User: How can an antibody grip a site where a small hydrophobic patch lies among charged side chains? The target is ferrous iron transport protein A from Chloroflexota.

Target sequence: MQQVVPREVADGSEQPQQSLTDLRPGACGRVTHIAAACQGSERRRLMDLGIVPGTLITVEMRSPAGNPTAYRVRGALIALRQEQARFVGVVALQEGAYNE

Starting Fv, numbered sequentially along each chain: VH: DVQLQESGPSLVKPSQTLSLTCSVTGDSISSNFWSWIRKFPGNRLEYMGYVYYGGRTEYNPSLKSRISITRDTSKNQYYLDLNSVTTEDTATYYCANEALDYWGQGTLVTVSA VL: DIVLTQSPATLSVTPGNSVSLSCRASQSIYILLHWYQQKSHESPRLLIKYASKSESGIPSRFSGSGSGTDFTLSINSVETEDFGMYFCQQSLTPPWTFGGGTKLEIK

Predicted starting complex, target first:
């Protein structure tokens, strides 16, 4: 299960990078990390919500305005804006789970 | 440039608590995940658990009744306490960051009468 | 727990030759497989993360491949500094687990 559209990295190589925002509605992913670029109170908020390595997250719905998206984290429904969710690294647990 | 260093006693008697300190320099521990791993004689590695913001932890279930990982952000240190040790807890203990790309040098702890 | 089985247990090689080390998982772990090197009296060193992504500063002769249950670490043109232990580790399902290791030694 590989991401087809890799994001460019600083050294010029292409490598798959997958965040929570890359999961389509209904998909399930497991948190791998919180991106190093996410620091301070923003990072702490994600941890307070239970978004830590090993946690399972399901995309419940995405608002028509594109902001925010509802995720299920450890049984709780959590709304995240794209600016927050993009820092959450994931691996999808289902085939075809990434955005089309 | 993050550096981690383990410290603590190298010899612990059975039934006592094994207590180790990890000192972190080059970054603050307050917002990241900080791990303990051990390597038994015979090269078997075991992930023990991690501590993060608010002192929250995730432990290996095999250790959950005996392990405590805590931190002190003012000292930039985090700690391992392993209760009721036996000779089977003899191992080299490592501290490491979330990604397991920064490790301490390791400290051998021998559990012996 | 997810069991990772590494083979062979020991691999003897003459410097300059190429080798491949195997890691097999007891269930699919997708690409959540990482490779470490540990030389005598040193701590583990992360080489490859997410099956195939090299860490910064790792020589290009190290490469990783695989997904699902079958993973390979390849070392092209082994150098004398490469001898030591190699471990795989999964990060899909807690508790995270390590393979039993492959010892790479001089022939």
């Amino acid at each position: 299960m590989q991401q087809v559209v890799p994001r460019e990295v600083a050294d010029g190589s292409e490598q798959p990078q997958q965040s929570l925002t890359d999961l389509r509605p209904g998909a399930c992913g497991r948190v791998t990390h919180i991106a190093a670029a996410c620091q301070g109170s923003e990072r702490r908020r994600l941890m307070d919500l239970g978004i830590v390595p090993g946690t399972l997250i399901t995309v419940e719905m995405r608002s028509p305005a594109g902001n925010p998206t509802a995720y299920r984290v450890r049984g709780a429904l959590i709304a995240l804006r794209q600016e927050q969710a993009r820092f959450v690294g994931v691996v999808a647990l289902q085939e075809g789970a990434y955005n089309e | 440039d993050v550096q981690l260093q383990e410290s603590g006693p190298s010899l612990v008697k059975p039934s006592q608590t094994l207590s180790l300190t990890c000192s972190v320099t080059g970054d603050s521990i307050s917002s990241n995940f900080w791990s303990w791993i051990r390597k038994f004689p015979g090269n078997r590695l075991e992930y023990m658990g991690y501590v993060y913001y608010g002192g929250r932890t995730e432990y290996n279930p095999s250790l959950k009744s005996r392990i405590s990982i805590t931190r002190d952000t003012s000292k930039n240190q985090y700690y391992l306490d392993l209760n009721s040790v036996t000779t089977e807890d003899t191992a080299t203990y490592y501290c490491a960051n979330e990604a397991l790309d920064y490790w301490g040098q390791g400290t051998l702890v021998t559990v012996s009468a | 727990d997810i069991v990772l089985t590494q083979s062979p247990a020991t691999l003897s090689v003459t410097p300059g030759n190429s080798v491949s080390l195997s890691c097999r998982a007891s269930q699919s772990i997708y690409i959540l497989l990482h490779w470490y090197q540990q030389k005598s009296h040193e701590s583990p060193r992360l080489l490859i993360k997410y099956a195939s992504k090299s860490e910064s500063g790792i020589p290009s002769r190290f490469s990783g491949s695989g997904s699902g249950t079958d993973f390979t670490l390849s070392i092209n043109s082994v150098e004398t500094e490469d001898f030591g232990m190699y471990f795989c580790q999964q990060s899909l399902t807690p508790p995270w687990t390590f393979g039993g290791g492959t010892k790479l030694e001089i022939k």

Expert: It has to cover the patch while giving nearby charges partners or access to water. Here, aromatic side chains cover target M47, V52 and P53, and salt bridges reach target R43, D48 and R74. All structures and binding outcomes that follow are computed, not measured.

User: The first round makes heavy-chain S31Y and light-chain P94E. The serine's backbone hydrogen-bonds to target R43, and the proline rests on target G54. Is this a better binder than the start?

Expert: No, it is predicted to be far poorer. No reliable pose emerges, so contacts cannot explain the loss.

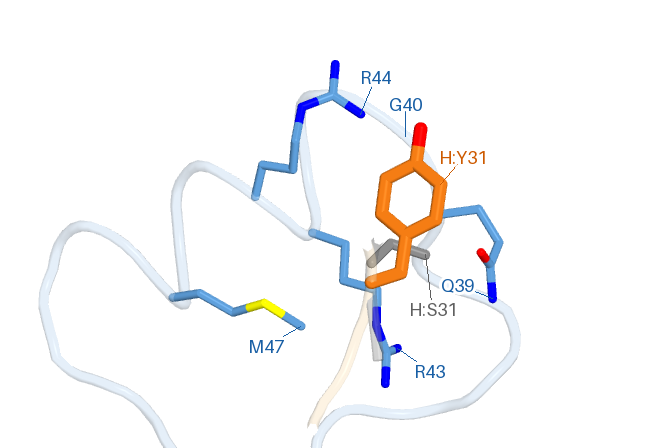
Heavy-chain S31Y is overlaid on the earlier pose near target R43 and R44, with the old side chain gray, the new one orange and target residues blue. Dashes in these pictures mark polar contacts in a single prediction; the discussion ignores those that don't recur across predictions.

User: Next come heavy-chain Y50F and Y52N, in CDR-H2. Y50 hydrogen-bonds to the backbone of target P53, and Y52 covers target M47 and V52. Stronger, weaker or unchanged?

Expert: Much weaker in the prediction, with no settled pose. Losing a bonding hydroxyl or an aromatic ring could each be responsible.

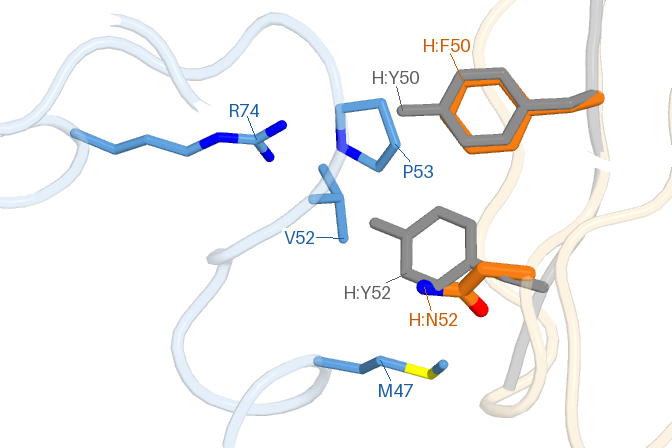
Heavy-chain Y50F and Y52N are overlaid on the earlier pose beside target M47, V52 and P53.

User: Take heavy-chain S31D and Y52D, changing the serine at target R43 and the tyrosine on target M47 and V52. Does binding drop?

Expert: Yes, predicted binding drops steeply. The pose is uncertain, but a carboxylate plausibly suits the nonpolar surface under Y52 poorly.

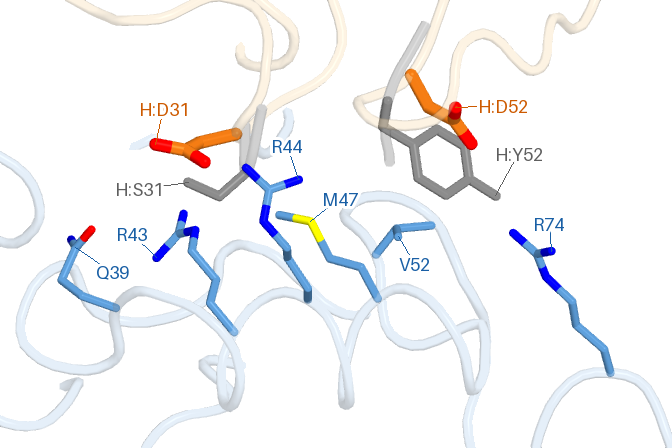
Heavy-chain S31D and Y52D appear with target R43, R44, M47 and V52.

User: Heavy-chain F33, in CDR-H1, contacts target I34, M47, V52 and P53. Does F33Y make a better binder alongside heavy-chain Y50F, which removes the hydroxyl bonded to P53?

Expert: No, the computed result is far poorer, without a trustworthy pose. Both variants carrying Y50F fare badly, which hints that its hydrogen bond matters, though neither isolates it.

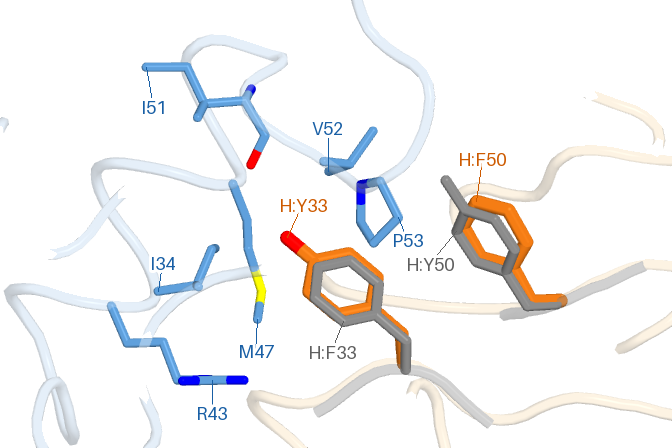
Heavy-chain F33Y and Y50F are overlaid on the earlier pose near target I34, M47, V52 and P53.

User: Light-chain L32 touches target V91, and light-chain P94 touches target G54. How would you class L32D with P94T?

Expert: As a much weaker predicted binder, whose placement is unresolved. Putting a charge against valine may be costly, as may freeing CDR-L3 from proline's constraint.

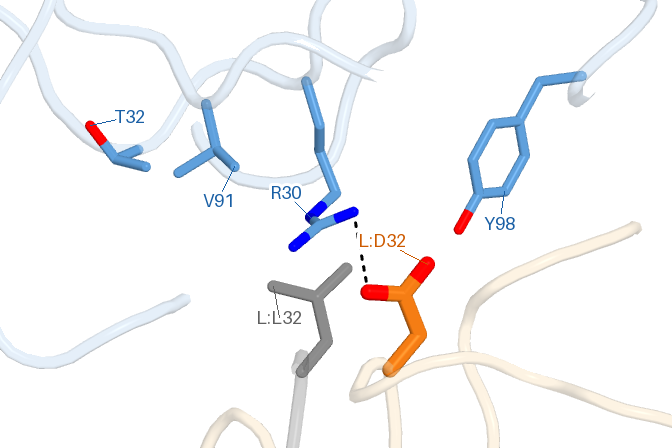
Light-chain L32D is shown with target R30, T32 and V91.

User: Judge heavy-chain S31F and F33I, at the target R43 contact and on the hydrophobic patch respectively. Does binding fall?

Expert: Yes, modelled binding falls. There is no dependable pose, though isoleucine may cover less of the patch than a flat ring.

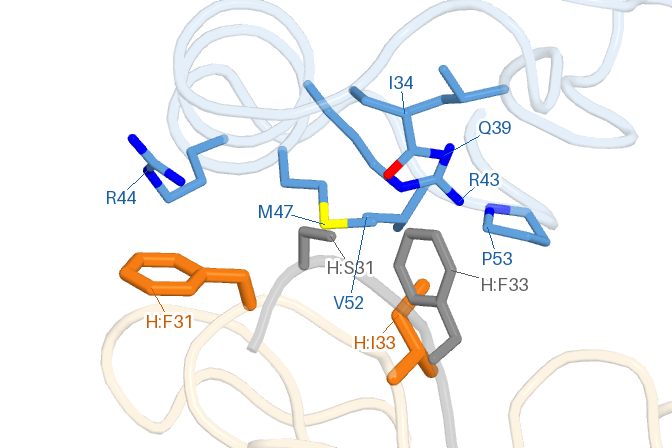
Heavy-chain S31F and F33I appear with target I34, R43, M47 and P53.

User: Heavy-chain N32 hydrogen-bonds to target R43, while light-chain K53 only grazes target Q17. Do N32W and K53H improve on the running best?

Expert: No, the pair is predicted to bind less well, and its contacts are uncertain. Tryptophan might be too bulky for the asparagine's polar role.

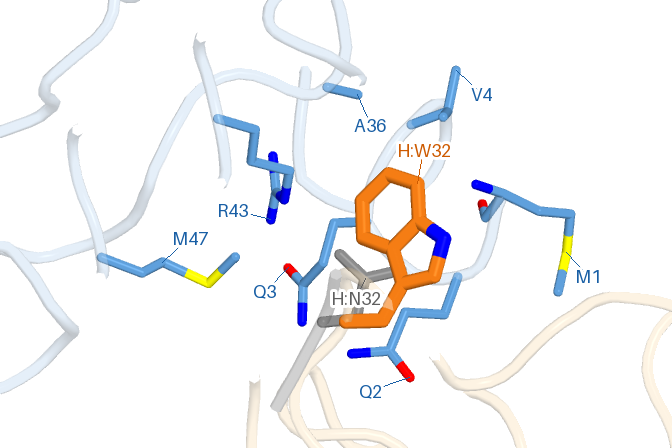
Heavy-chain N32W is shown with target A36, R43 and M47.

User: Heavy-chain Y53 lies against target R44 and M47, and heavy-chain E58 pairs with target R74. Are Y53R and E58D together stronger, weaker or the same?

Expert: Far weaker by prediction, so the start remains the running best. Without a clear pose, I can only suggest that arginine is repelled by target R44, or that the shorter aspartate struggles to reach R74.

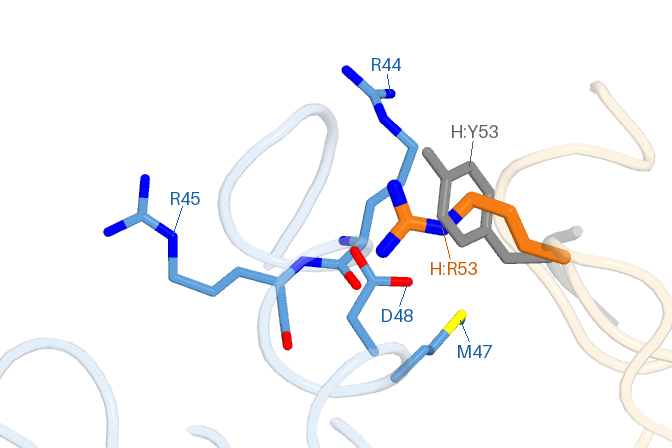
Heavy-chain Y53R is overlaid on the earlier pose beside target R44, M47 and D48.

User: Now consider heavy-chain S31D and G54K. S31 has its backbone bond to target R43, while the glycine has no lasting contact. Does binding drop?

Expert: No, predicted binding climbs, and both edits enter the running best. D31 keeps the backbone bond and adds packing and a salt bridge with target R44, while K54 pairs with target D48. Matching two opposite charges on the helix probably helps, though the credit cannot be divided. This also points to Y52D as the likelier problem in the earlier S31D round.

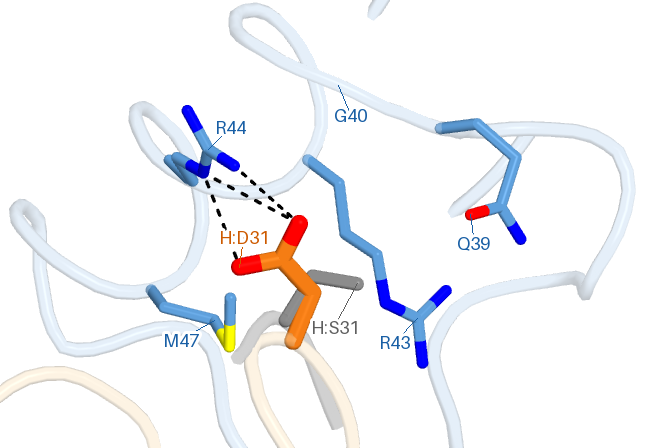
Heavy-chain S31D appears with target G40, R43 and R44.

User: In this design, light-chain K53 hydrogen-bonds to target Q17, and heavy-chain Y53 still meets target R44 and M47. Is heavy-chain Y53K with light-chain K53Q a better binder?

Expert: No, it is expected to be far poorer. The new lysine pairs with target D48, and the glutamine just brushes Q17. The pose shifts: heavy-chain Y52 and R56 gain hydrogen bonds to the helix, but heavy-chain F33, Y50 and Y52 lose target I34, P53 and V52 respectively. The extra polar contacts apparently cannot repay that disruption.

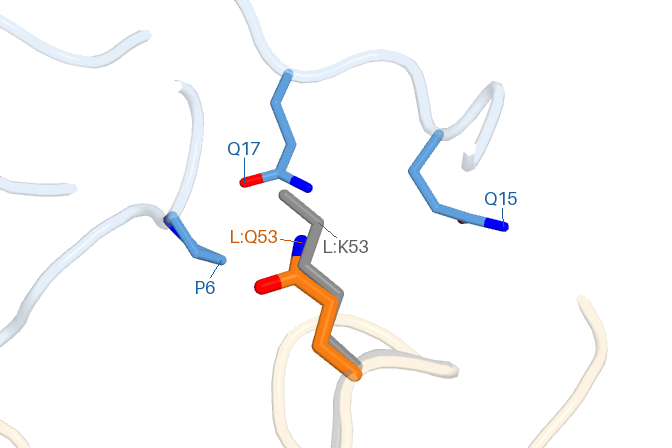
Light-chain K53Q is shown near target Q15 and Q17, with the old binder overlaid on the new pose.

User: Heavy-chain R56 bonds to the backbone of target M47 and pairs with target D48, while heavy-chain Y52 covers M47 and V52. Where does Y52N with R56G belong?

Expert: Among the much weaker predicted binders. No convincing pose is found, perhaps because a ring and a salt bridge disappear together.

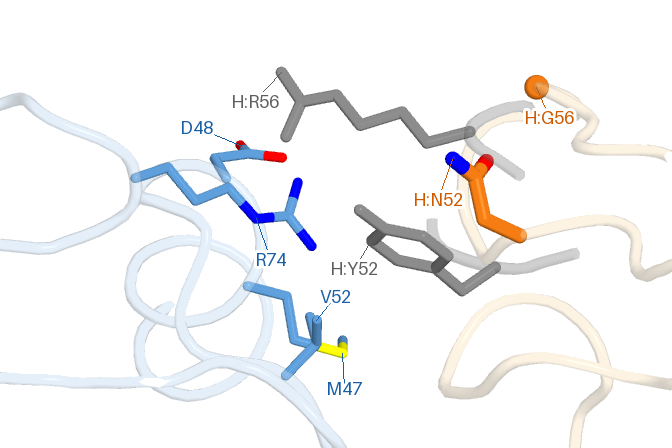
Heavy-chain Y52N and R56G appear with target M47, D48 and V52.

User: Heavy-chain Y52W and Y53L replace the tyrosines lying over target R44, M47 and V52. Does binding decline?

Expert: Yes, it is predicted to decline. W52 keeps the packing and bonds to the backbone of target M47, while L53 touches target R44, M47 and D48. The pose moves and picks up contacts elsewhere too, so the contacts do not explain this loss.

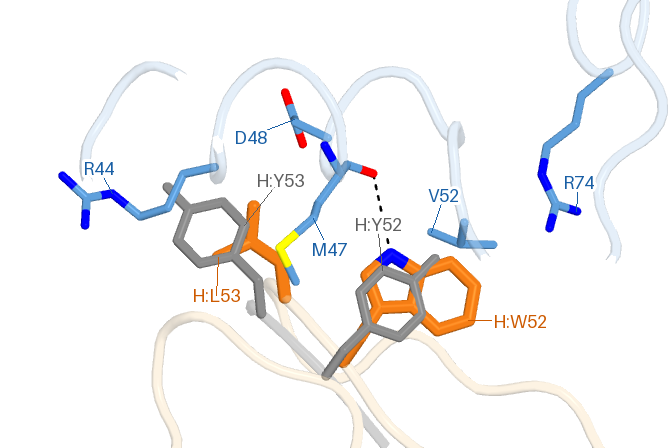
Heavy-chain Y52W and Y53L are shown with target R44, M47, D48 and V52.

User: Heavy-chain F33 spans the patch, and light-chain Y50 skims target T32 and H33. Does heavy-chain F33I with light-chain Y50F beat the running best?

Expert: No, it is a poorer binder in the model. Light-chain F50 settles on target T32, but heavy-chain I33 holds only target V52 and P53. Losing its reach to I34 and M47 is the likely cost, consistent with the earlier F33I round.

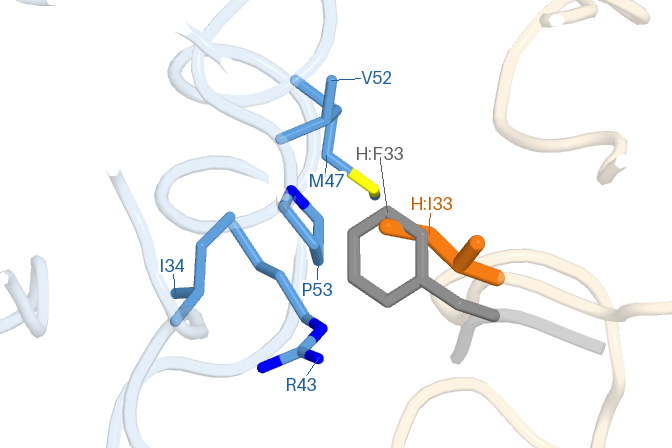
Heavy-chain F33I appears with target I34, M47, V52 and P53.

User: Heavy-chain S30 has no stable contact, and light-chain L32 sits on target V91. Is S30A with L32V stronger, weaker or unchanged?

Expert: Stronger, by prediction, and both edits are carried forward. V32 keeps the V91 contact as the pose adjusts. Light-chain I31 now meets target P16, light-chain L92 reaches V91, and light-chain Y30 moves its hydrogen bond from the backbone of target L93 to that of Q94. The smaller valine may let the light chain seat better, but S30A could also contribute.

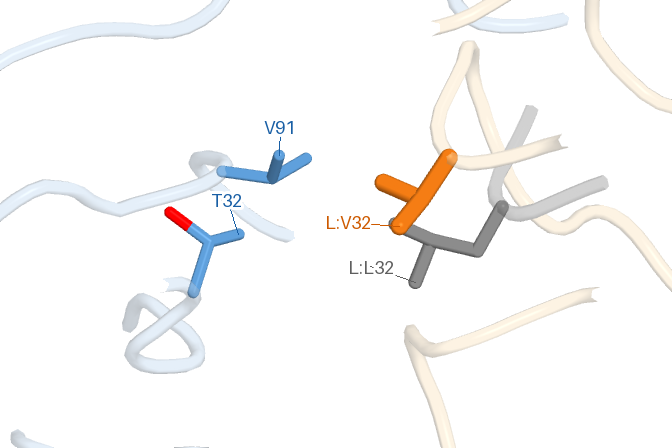
Light-chain L32V is shown with target T32 and V91.

User: Judge heavy-chain F33L and Y53S. F33 covers the patch, and Y53 now lies along target R44, M47 and D48. Does binding drop?

Expert: Yes, computed binding drops. L33 retains only target P53. S53 hydrogen-bonds to target D48, but heavy-chain K54 and R56 lose their salt bridges to it, despite gaining other contacts there. Reduced nonpolar coverage and lost charge pairing could both matter.

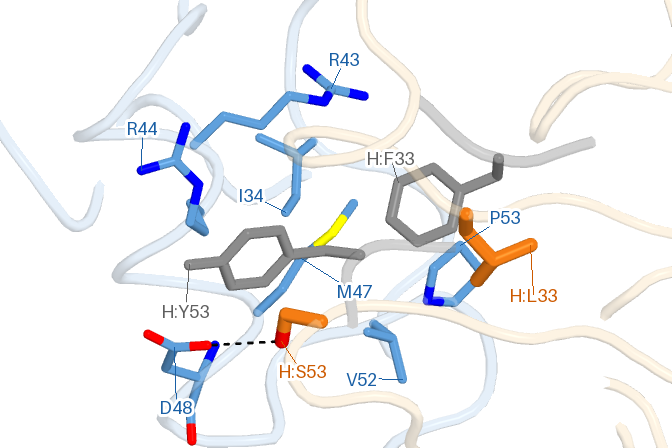
Heavy-chain F33L and Y53S appear with target R44, M47, D48 and P53.

User: Which design comes out best overall?

Expert: The one carrying heavy-chain S30A, S31D and G54K with light-chain L32V. It is predicted to bind far better than the start, with moderate confidence in the modelled interface.

Final sequence: VH: DVQLQESGPSLVKPSQTLSLTCSVTGDSIADNFWSWIRKFPGNRLEYMGYVYYKGRTEYNPSLKSRISITRDTSKNQYYLDLNSVTTEDTATYYCANEALDYWGQGTLVTVSA VL: DIVLTQSPATLSVTPGNSVSLSCRASQSIYIVLHWYQQKSHESPRLLIKYASKSESGIPSRFSGSGSGTDFTLSINSVETEDFGMYFCQQSLTPPWTFGGGTKLEIK

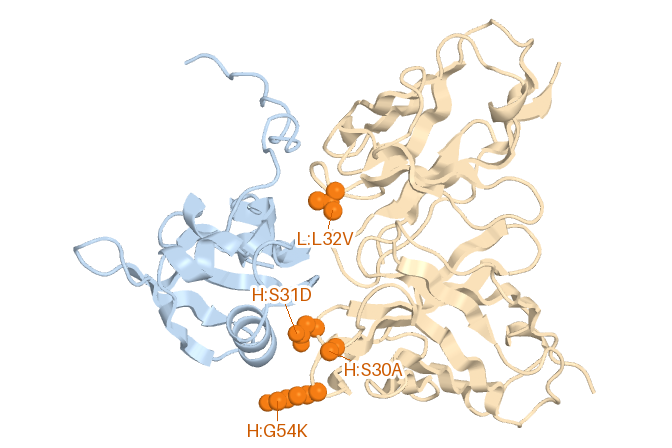
The whole final complex shows the target in pale blue and the binder in pale orange, with side chains that differ from the start as orange spheres.

User: What does this target want from a binder?

Expert: The predictions favor an aromatic heavy-chain core: F33 across target I34, M47, V52 and P53, Y52 and Y53 around M47, and Y50 bonding to the backbone of P53. Around it they favor complementary charges, with heavy-chain D31 facing target R44, heavy-chain K54 and R56 facing target D48, and heavy-chain E58 facing target R74. Small, polar heavy-chain N32 serves target R43. In the light chain, they favor compact, nonpolar V32 on target V91, flanked by Y30 and L92, with P94 and W96 against target G54 and P53.

Because the edits come in pairs, these individual preferences are inferences. The predictions argue against trading the core rings for aliphatic, small polar or charged side chains, placing acids against target V91 or G54, and gaining hydrogen bonds at the expense of hydrophobic packing.